A tyrosine in a loop of the target, a bacterial phosphoribosyltransferase domain-containing protein, marked a site made up of helices and neighboring loops. The binder was a 122-residue nanobody. All structures and binding effects described here were predicted computationally, and none is an experimental finding.

Target sequence: MATFWELLFNFFFPLQCINCRRLLTADNKDRVCGDCWSRIIYLNRPIDIRLSLEEIWSVAVYDGVLRKLIHQFKYKEKKYLANPLGKLMVDFVEEYLEEEKFDYIIPIPLEKARQKKRGYNQAELLARILGEAVNKPILTNLVERRKKTKPQFELNKKERFENLSGAFEISESVKEDVATIAGKTVLLLDDLATTGATLDECAKTLKRAGVSEVYALVLAHGI

Starting nanobody: QVQLQESGGGLVQAGGSLRLSCAASGNGVRIQLMGWYRQAPGKEREFVASIFRFGLTYYADSVKGRFTISRDNAKNTVYLQMNSLKPEDTAVYYCAVRAVPVDSPYDAYTYWGQGTQVTVSS

Predicted complex (target, then binder):
């Protein structure tokens, strides 16, 4: 039934490549032509950035085709991009990373307002594809972004101390999962890194909670 | 520098098959992507198929299901099996290789073969 509706949609709205706008056949599920896929430049070593993580890996260079695909991946009608983009991550991990390096995959949480508006977290979609392919569990609810709290003049002294933490915290709803990660190695996963600041803040939160080592993988790195 | 040696072109009747090959060699580079482009008289060069070192493949929509790209990493050789050939497949086929310097992985360079003629008669 879902396949039938997809065929009807494609029949009435002829497919064009997201990047070059070339017409595609109806069976092109990626909505990206092969030439545009071939323009992606893979990386083959960790990003040269020193943060609180052991290593940060990027599948590819953030430019051209991949920049456009990552941008388009943020729209709900382009959710299907998770499959071909996740495939890039799987192939990269199989080529350059050993699955024994990490125990868990943790997608970087999206801000709740953005997730509500968008309807999904891109990092979570990618993490599910990768975790299935390399047979590693994902922990989607362990870390969350800190909600905006009351203005600081409304906080008592104890609340102000707790509000000094960074942008991330361990979720109250899954506190018992903290013991599961103690002494473990985790792979943080996101679609894009620039300075790595988001990865670093999340890694600090996890290490304070007892995680031993934190690695990261992103689809693209931009300078 | 990367050197490319193409072979396998020729004349064939519609519905026939041909297999192209391209061997690449070079120092100080990692060959990341190998593939084929084609150019018919009076037309722009167009993408046919590509294969990454780890086996990921892409095809132009016009050749899907008829052409198969494969690669032997030990020999740095790419193959294009072309089945169910049509007169519209008539073109010069160019091997294309993207190489990444070992010491400069953010840079990529594309090298082109001399081209091999494929002619499909009706």
């Amino acid at each position: 039934m879902a396949t039938f509706w997809e065929l009807l949609f494609n029949f009435f709205f002829p497919l064009q490549c997201i990047n070059c706008r070339r017409l595609l056949t109806a069976d092109n599920k990626d909505r990206v032509c092969g030439d545009c896929w071939s323009r992606i430049i893979y990386l083959n070593r960790p990003i040269d950035i020193r943060l609180s993580l052991e290593e940060i890996w990027s599948v590819a260079v953030y430019d051209g085709v991949l920049r456009k695909l990552i941008h388009q991946f943020k729209y709900k009608e382009k959710k299907y991009l998770a499959n071909p983009l996740g495939k890039l991550m799987v192939d990269f991990v199989e080529e350059y990373l050993e699955e024994e390096k990490f125990d868990y995959i943790i997608p970087i949480p999206l801000e709740k307002a953005r997730q509500k508006k968008r309807g999904y977290n891109q990092a979570e979609l990618l993490a599910r594809i990768l975790g299935e392919a390399v047979n590693k569990p994902i922990l989607t609810n362990l870390v969350e972004r800190r909600k905006k709290t009351k203005p600081q003049f409304e906080l008592n002294k104890k609340e102000r101390f707790e509000n000094l933490s960074g942008a991330f915290e361990i979720s109250e709803s899954v506190k018992e999962d903290v013991a599961t990660i103690a002494g473990k190695t985790v792979l943080l996963l996101d679609d894009l890194a620039t300075t790595g600041a988001t990865l670093d803040e999340c890694a600090k939160t996890l290490k304070r909670a007892g995680v031993s080592e934190v690695y990261a993988l992103v689809l693209a790195h931009g300078i | 520098q990367v050197q490319l040696q193409e072979s396998g072109g020729g004349l064939v009747q519609a519905g026939g098959s041909l297999r192209l090959s391209c061997a690449a060699s070079g120092n100080g580079v990692r060959i990341q992507l190998m593939g084929w482009y084609r150019q018919a008289p009076g037309k722009e060069r167009e993408f046919v198929a590509s294969i990454f070192r780890f086996g990921l493949t892409y095809y132009a929509d016009s050749v899907k299901g008829r052409f198969t790209i494969s690669r032997d990493n030990a020999k740095n050789t790419v193959y294009l099996q072309m089945n169910s050939l049509k007169p519209e497949d008539t073109a010069v086929y160019y091997c294309a290789v993207r190489a990444v310097p070992v010491d400069s992985p953010y840079d990529a360079y594309t090298y082109w073969g001399q081209g091999t003629q494929v002619t499909v008669s009706s």

Residues are numbered sequentially along each chain, without an antibody scheme. Initially, CDR1 and CDR2 met that tyrosine, target Tyr42, while CDR3 lay along target Ser38 to Arg45 and framework residues reached target Thr25, Asn28 and Asp35.

## Variant 1: F52Y

Phe52 in CDR2 rested against target Ser38 and Tyr42. With F52Y, predicted binding went up, and this variant became the working design. Tyr52 kept both contacts and hydrogen-bonded to the backbone of target Trp37, Ser38 and Ile40. Its added hydroxyl probably anchored a ring that already fitted.

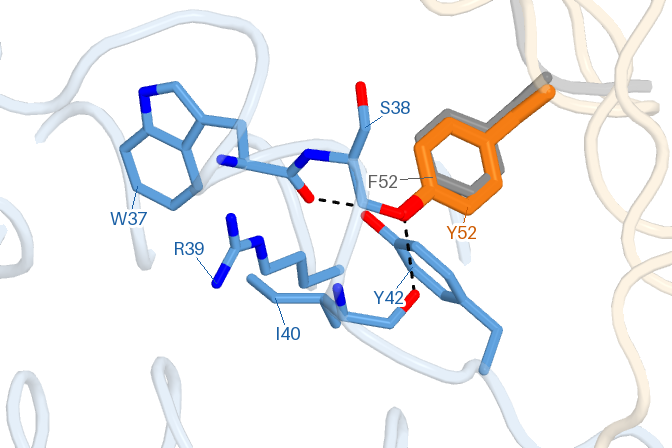
F52Y, with the old side chain in gray, the new one in orange, and target residues including Trp37, Ser38, Ile40 and Tyr42 in blue. Each close-up shows one of several predicted models, with close polar atoms joined by dashes; some don't hold up in repeat predictions, and the text doesn't count them.

## Variant 2: R98H+Y106W

In CDR3, Arg98 hydrogen-bonded to the backbone of target Ser38 and Ile40, while Tyr106 touched target Leu43, Val61 and Ile223 and bonded to His221. R98H+Y106W was predicted to strongly disfavor binding. No reliable pose emerged. Histidine may have been too short to replace arginine, although the two effects were not separated.

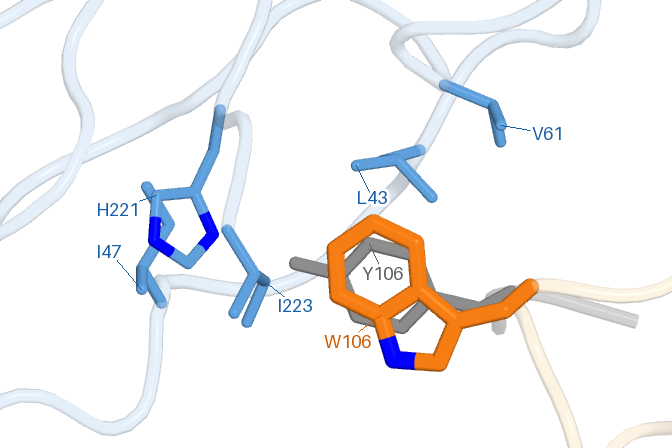
Y106W near target Leu43, Val61, His221 and Ile223.

## Variant 3: T57A+P105Y

Thr57 in CDR2 had no stable target contact, and Pro105 in CDR3 only grazed target Leu43 and Val61. Introduced into the working design, T57A+P105Y was a predicted improvement, and both mutations were carried forward. Tyr105 lay against target Leu43 and Arg45, while Ala57 remained unengaged. Fuller packing at position 105 was a plausible cause, but neither mutation was tested alone.

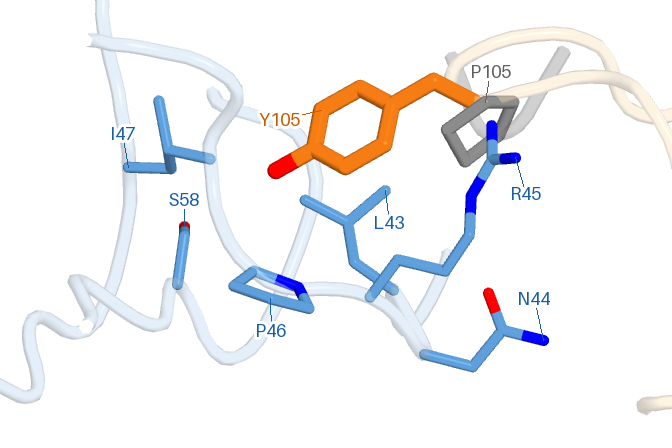
P105Y beside target Leu43, Asn44 and Arg45.

## Variant 4: S104D+Y105W

Ser104 in CDR3 brushed target Arg45, and Tyr105 contacted target Leu43 and Arg45. With S104D+Y105W applied, binding was expected to be greatly reduced. Trp105 kept the same partners, Asp104 found no lasting one, and binder Arg98 lost contact with target Ile41. These modest changes did not explain so large a decline.

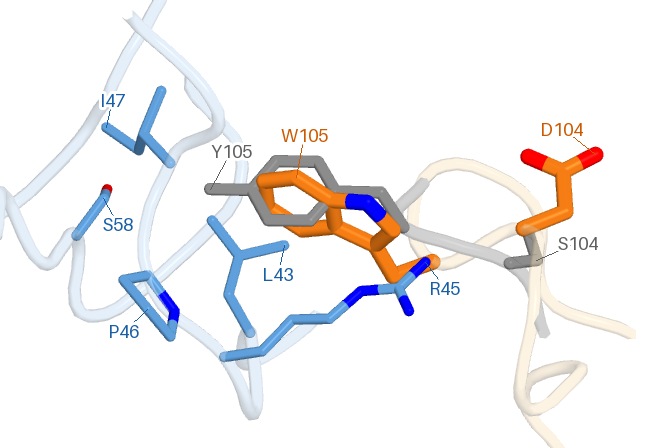
S104D+Y105W with target Leu43, Arg45 and Pro46.

## Variant 5: Y58S+Y105I

Tyr58 in CDR2 covered target Gly34 and Trp37, and binder Tyr105 met target Leu43 and Arg45. Computed binding went down with Y58S+Y105I. Ile105 retained both partners, whereas Ser58 reached only Gly34. Lost aromatic packing against Trp37 was the likelier cause, though it was not isolated.

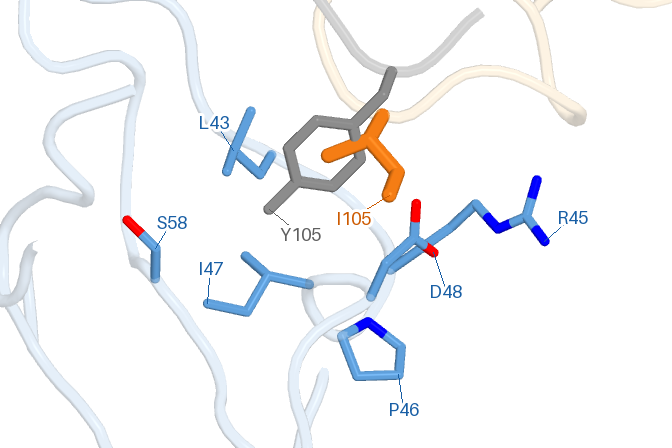
Y105I near target Leu43, Arg45 and Ile47.

## Variant 6: F54D+Y105T

Phe54 in CDR2 lay against target Tyr42, Asp91 and Glu95, and binder Tyr105 against target Leu43 and Arg45. In the model, F54D+Y105T strongly disfavored binding. The nanobody could not be placed with confidence. Aspartate may have been repelled by the two acidic target residues, and threonine would have offered less surface for packing.

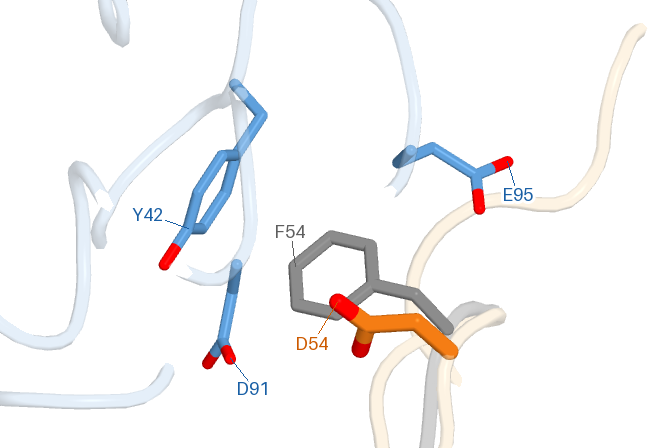
F54D, overlaid on the earlier design's pose, with target Tyr42, Asp91 and Glu95.

## Variant 7: Y52K+D103I

Binder Tyr52 bonded to the backbone of target Trp37, Ser38 and Ile40, while Asp103 in CDR3 scarcely reached target Arg45. Y52K+D103I was a major setback for predicted binding. No dependable pose was obtained. A flexible lysine probably could not stand in for a hydroxyl held on a rigid ring, although D103I may also have contributed.

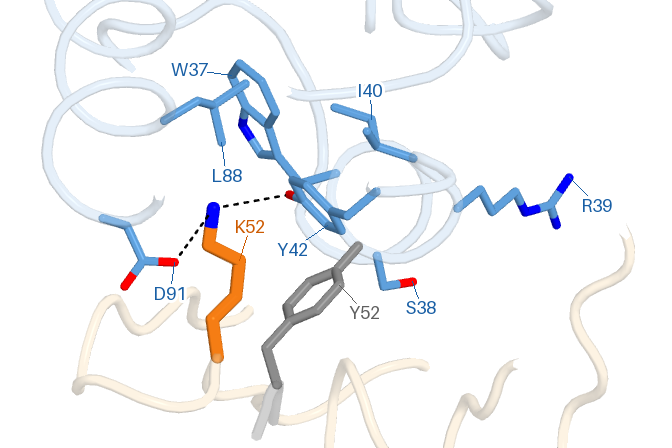
Y52K among target Trp37, Ser38, Ile40 and Tyr42.

## Variant 8: Q32Y+S104Q

Gln32 in CDR1 leaned on target Tyr42 and hydrogen-bonded to its backbone, while binder Ser104 lightly touched target Arg45. With Q32Y+S104Q applied, modelled binding was sharply reduced. The arrangement of the complex was uncertain. Tyrosine may have been unable to reproduce the bond made by the glutamine amide, but the pairing left the cause open.

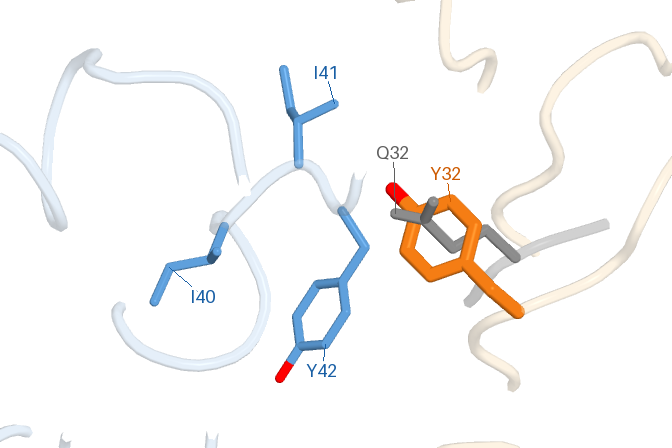
Q32Y beside target Ile40, Ile41 and Tyr42.

## Variant 9: Q32I

Q32I alone replaced binder Gln32, the hydrogen-bonding partner of the target Tyr42 backbone. Predicted binding fell steeply. Again there was no trustworthy pose, but here the effect belonged to one position. Isoleucine has no polar side-chain group, which suggested that the backbone bond mattered.

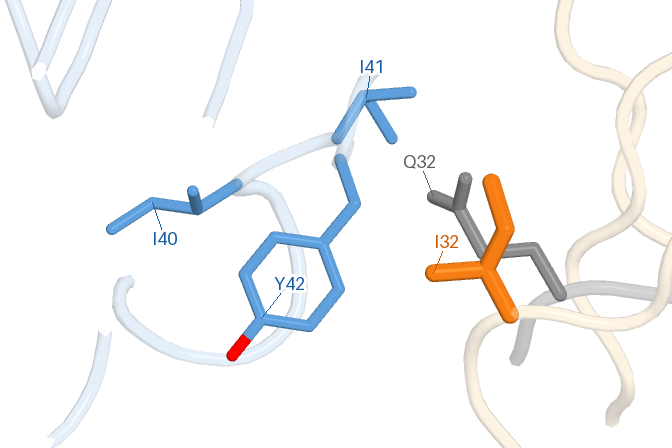
Q32I with target Ile40, Ile41 and Tyr42.

## Variant 10: Y52I

Binder Tyr52 combined its backbone bonds with packing against target Ser38 and Tyr42. Y52I was computed to disfavor binding heavily. Ile52 kept only the Tyr42 contact, and binder Arg98 and Ala108 both lost their packing with target Ile41. The tyrosine thus appeared to secure the target backbone and also to steady the neighboring CDR3 contacts.

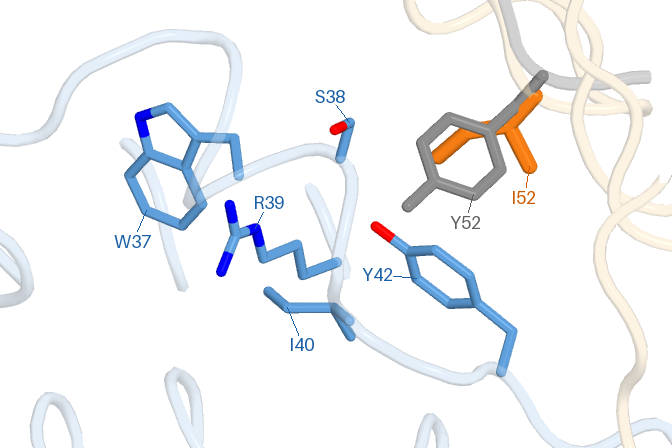
Y52I near target Trp37, Ser38, Ile40 and Tyr42.

## Variant 11: Y52I+R98E

Binder Tyr52 and Arg98 both hydrogen-bonded to the backbone of target Ser38 and Ile40. Introduced together, Y52I+R98E was a severe predicted setback. The model gave no convincing placement. Neither isoleucine nor charged glutamate can donate a side-chain hydrogen bond, so the target carbonyls probably lost their partners. Because Y52I was already damaging alone, the share of R98E was unclear.

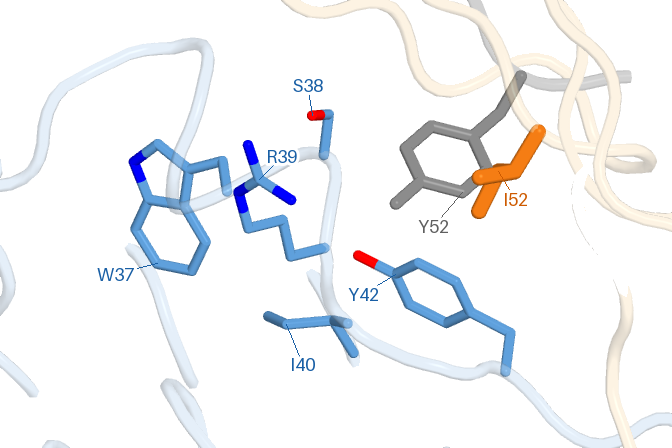
Y52I, one mutation of the pair, with target Trp37, Ser38 and Ile40.

## Variant 12: S104E+Y106W

In the working design, binder Ser104 skimmed target Arg45, and Tyr106 rested on target Val61 and Ile223. With S104E+Y106W applied, binding was expected to be roughly maintained, and the pair was not adopted. The Glu104 backbone bonded to target Asn44, and Trp106 contacted target Leu43 and Val61. This hydrophobic patch seemed to accept either aromatic residue, pointing to R98H as the likelier problem in variant 2.

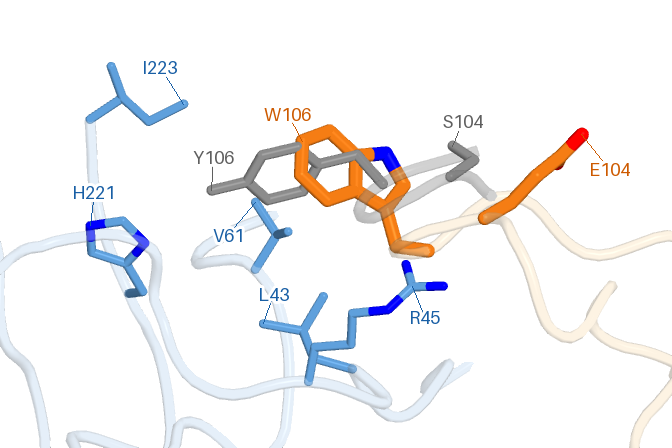
S104E+Y106W near target Leu43, Arg45, Val61 and Ile223.

## Variant 13: L33T

Leu33 in CDR1 sat against target Ser38. With L33T, computed binding dropped sharply. Thr33 hardly reached that serine, and binder Arg98 lost both its bond to the target Ile40 backbone and its contact with Ile41. The longer leucine probably filled space that supported these interactions, and contacts gained elsewhere did not appear to compensate.

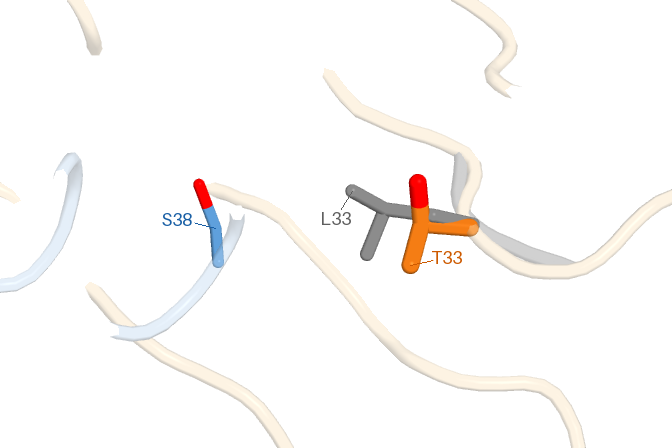
L33T beside target Ser38.

## Variant 14: F54W

Binder Phe54 contacted target Tyr42, Asp91 and Glu95. F54W had an essentially neutral influence on predicted binding and was not retained. Trp54 touched the same three residues, and the backbone of binder Val102 gained a bond to target Arg45. The larger ring was apparently accommodated without adding useful packing.

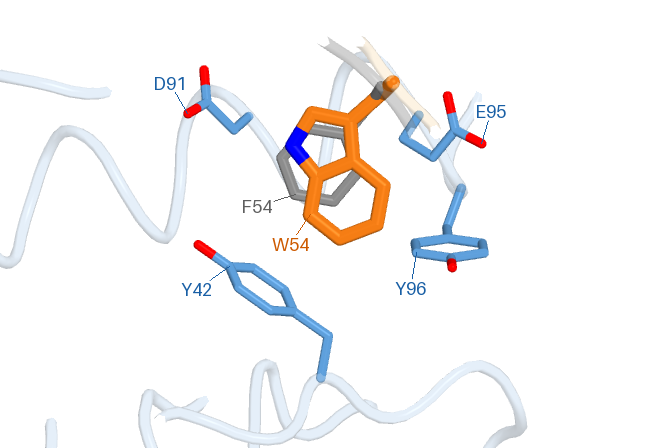
F54W with target Tyr42, Asp91, Glu95 and Tyr96.

## Variant 15: L56I+R98G

Leu56 in CDR2 touched target Lys87, while binder Arg98 bonded to the target Ser38 and Ile40 backbone and lay against Ile41. L56I+R98G was a large setback for modelled binding. Ile56 contacted target Asp91 instead, and Gly98 made no persistent contact. Removing the arginine side chain was the more likely cause, although L56I was not examined separately.

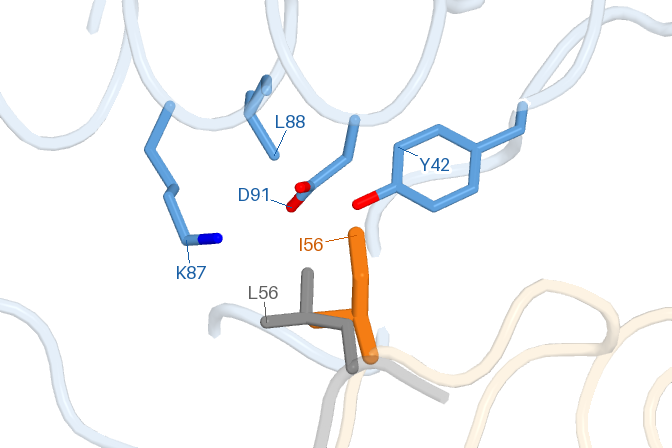
L56I near target Lys87, Leu88 and Asp91.

## Variant 16: F54V+Y105I

Binder Phe54 met target Tyr42, Asp91 and Glu95, and binder Tyr105 met target Leu43 and Arg45. With F54V+Y105I applied, predicted binding was greatly enhanced, and this variant became the working design. Val54 lay against target Glu94 and Glu95, while Ile105 kept the tyrosine's partners. Binder Arg30 gained contact with target Glu95, binder Phe47 with target Ser38, and the binder Leu56 backbone bonded to target Asp91, although Tyr52 lost its bond to the Ser38 backbone.

The smaller valine may have let CDR2 settle closer to the acidic helix. Y105I had also appeared in the unfavorable variant 5, but with a different partner, so neither mutation could be credited alone.

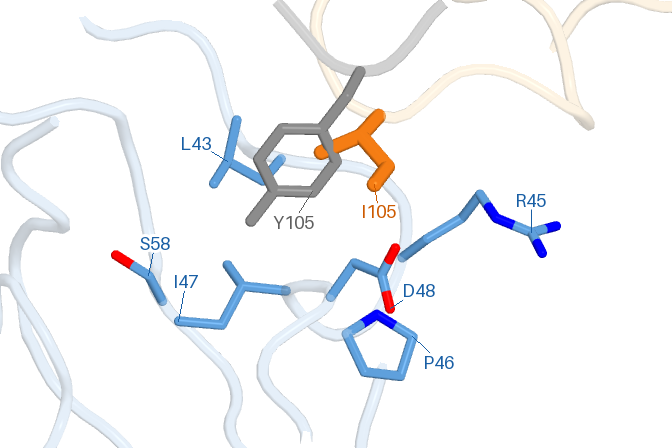
Y105I beside target Leu43, Arg45 and Pro46.

## Variant 17: V102F

Val102 in CDR3 made only glancing contact with target Asn44 and Arg45. V102F was predicted to strongly disfavor binding. Phe102 merely brushed Arg45. Binder Arg53 gained a salt bridge to target Glu95, but binder Arg30 lost its packing there, Leu56 its bond to target Asp91, and Ile105 its contact with target Arg45. The bulky ring may have shifted the nanobody out of its earlier fit.

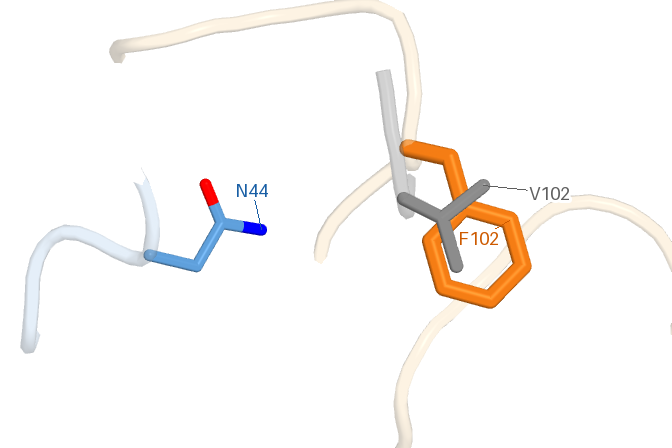
V102F near target Asn44.

## Final design and target preferences

The best design was variant 16, which carried F52Y+F54V+T57A+P105I relative to the start. It was predicted to bind far better than the starting nanobody, and its interface was modelled with confidence.

Final nanobody: QVQLQESGGGLVQAGGSLRLSCAASGNGVRIQLMGWYRQAPGKEREFVASIYRVGLAYYADSVKGRFTISRDNAKNTVYLQMNSLKPEDTAVYYCAVRAVPVDSIYDAYTYWGQGTQVTVSS

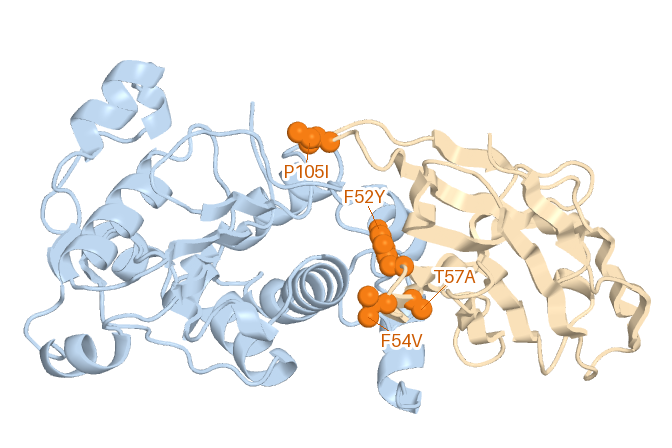
The whole final complex, with the target in pale blue, the binder in pale orange, and side chains that differ from the start as orange spheres.

The predictions favored a binder that hydrogen-bonded to the target backbone between Trp37 and Tyr42, using tyrosine at binder position 52, glutamine at 32 and, on the evidence of paired mutations, arginine at 98. Around these, they favored packing from leucine at 33, probably tyrosine at 58, and an aromatic residue at 106. Compact hydrophobic side chains at 54 and 105, valine and isoleucine, did best as a pair, facing the target's acidic helix and its Leu43 to Arg45 loop respectively.

The predictions argued against removing the side chains that bonded to the target backbone, shortening Leu33, or placing a bulky ring at 102. Less directly, they also discouraged a negative charge at 54, next to target Asp91 and Glu95.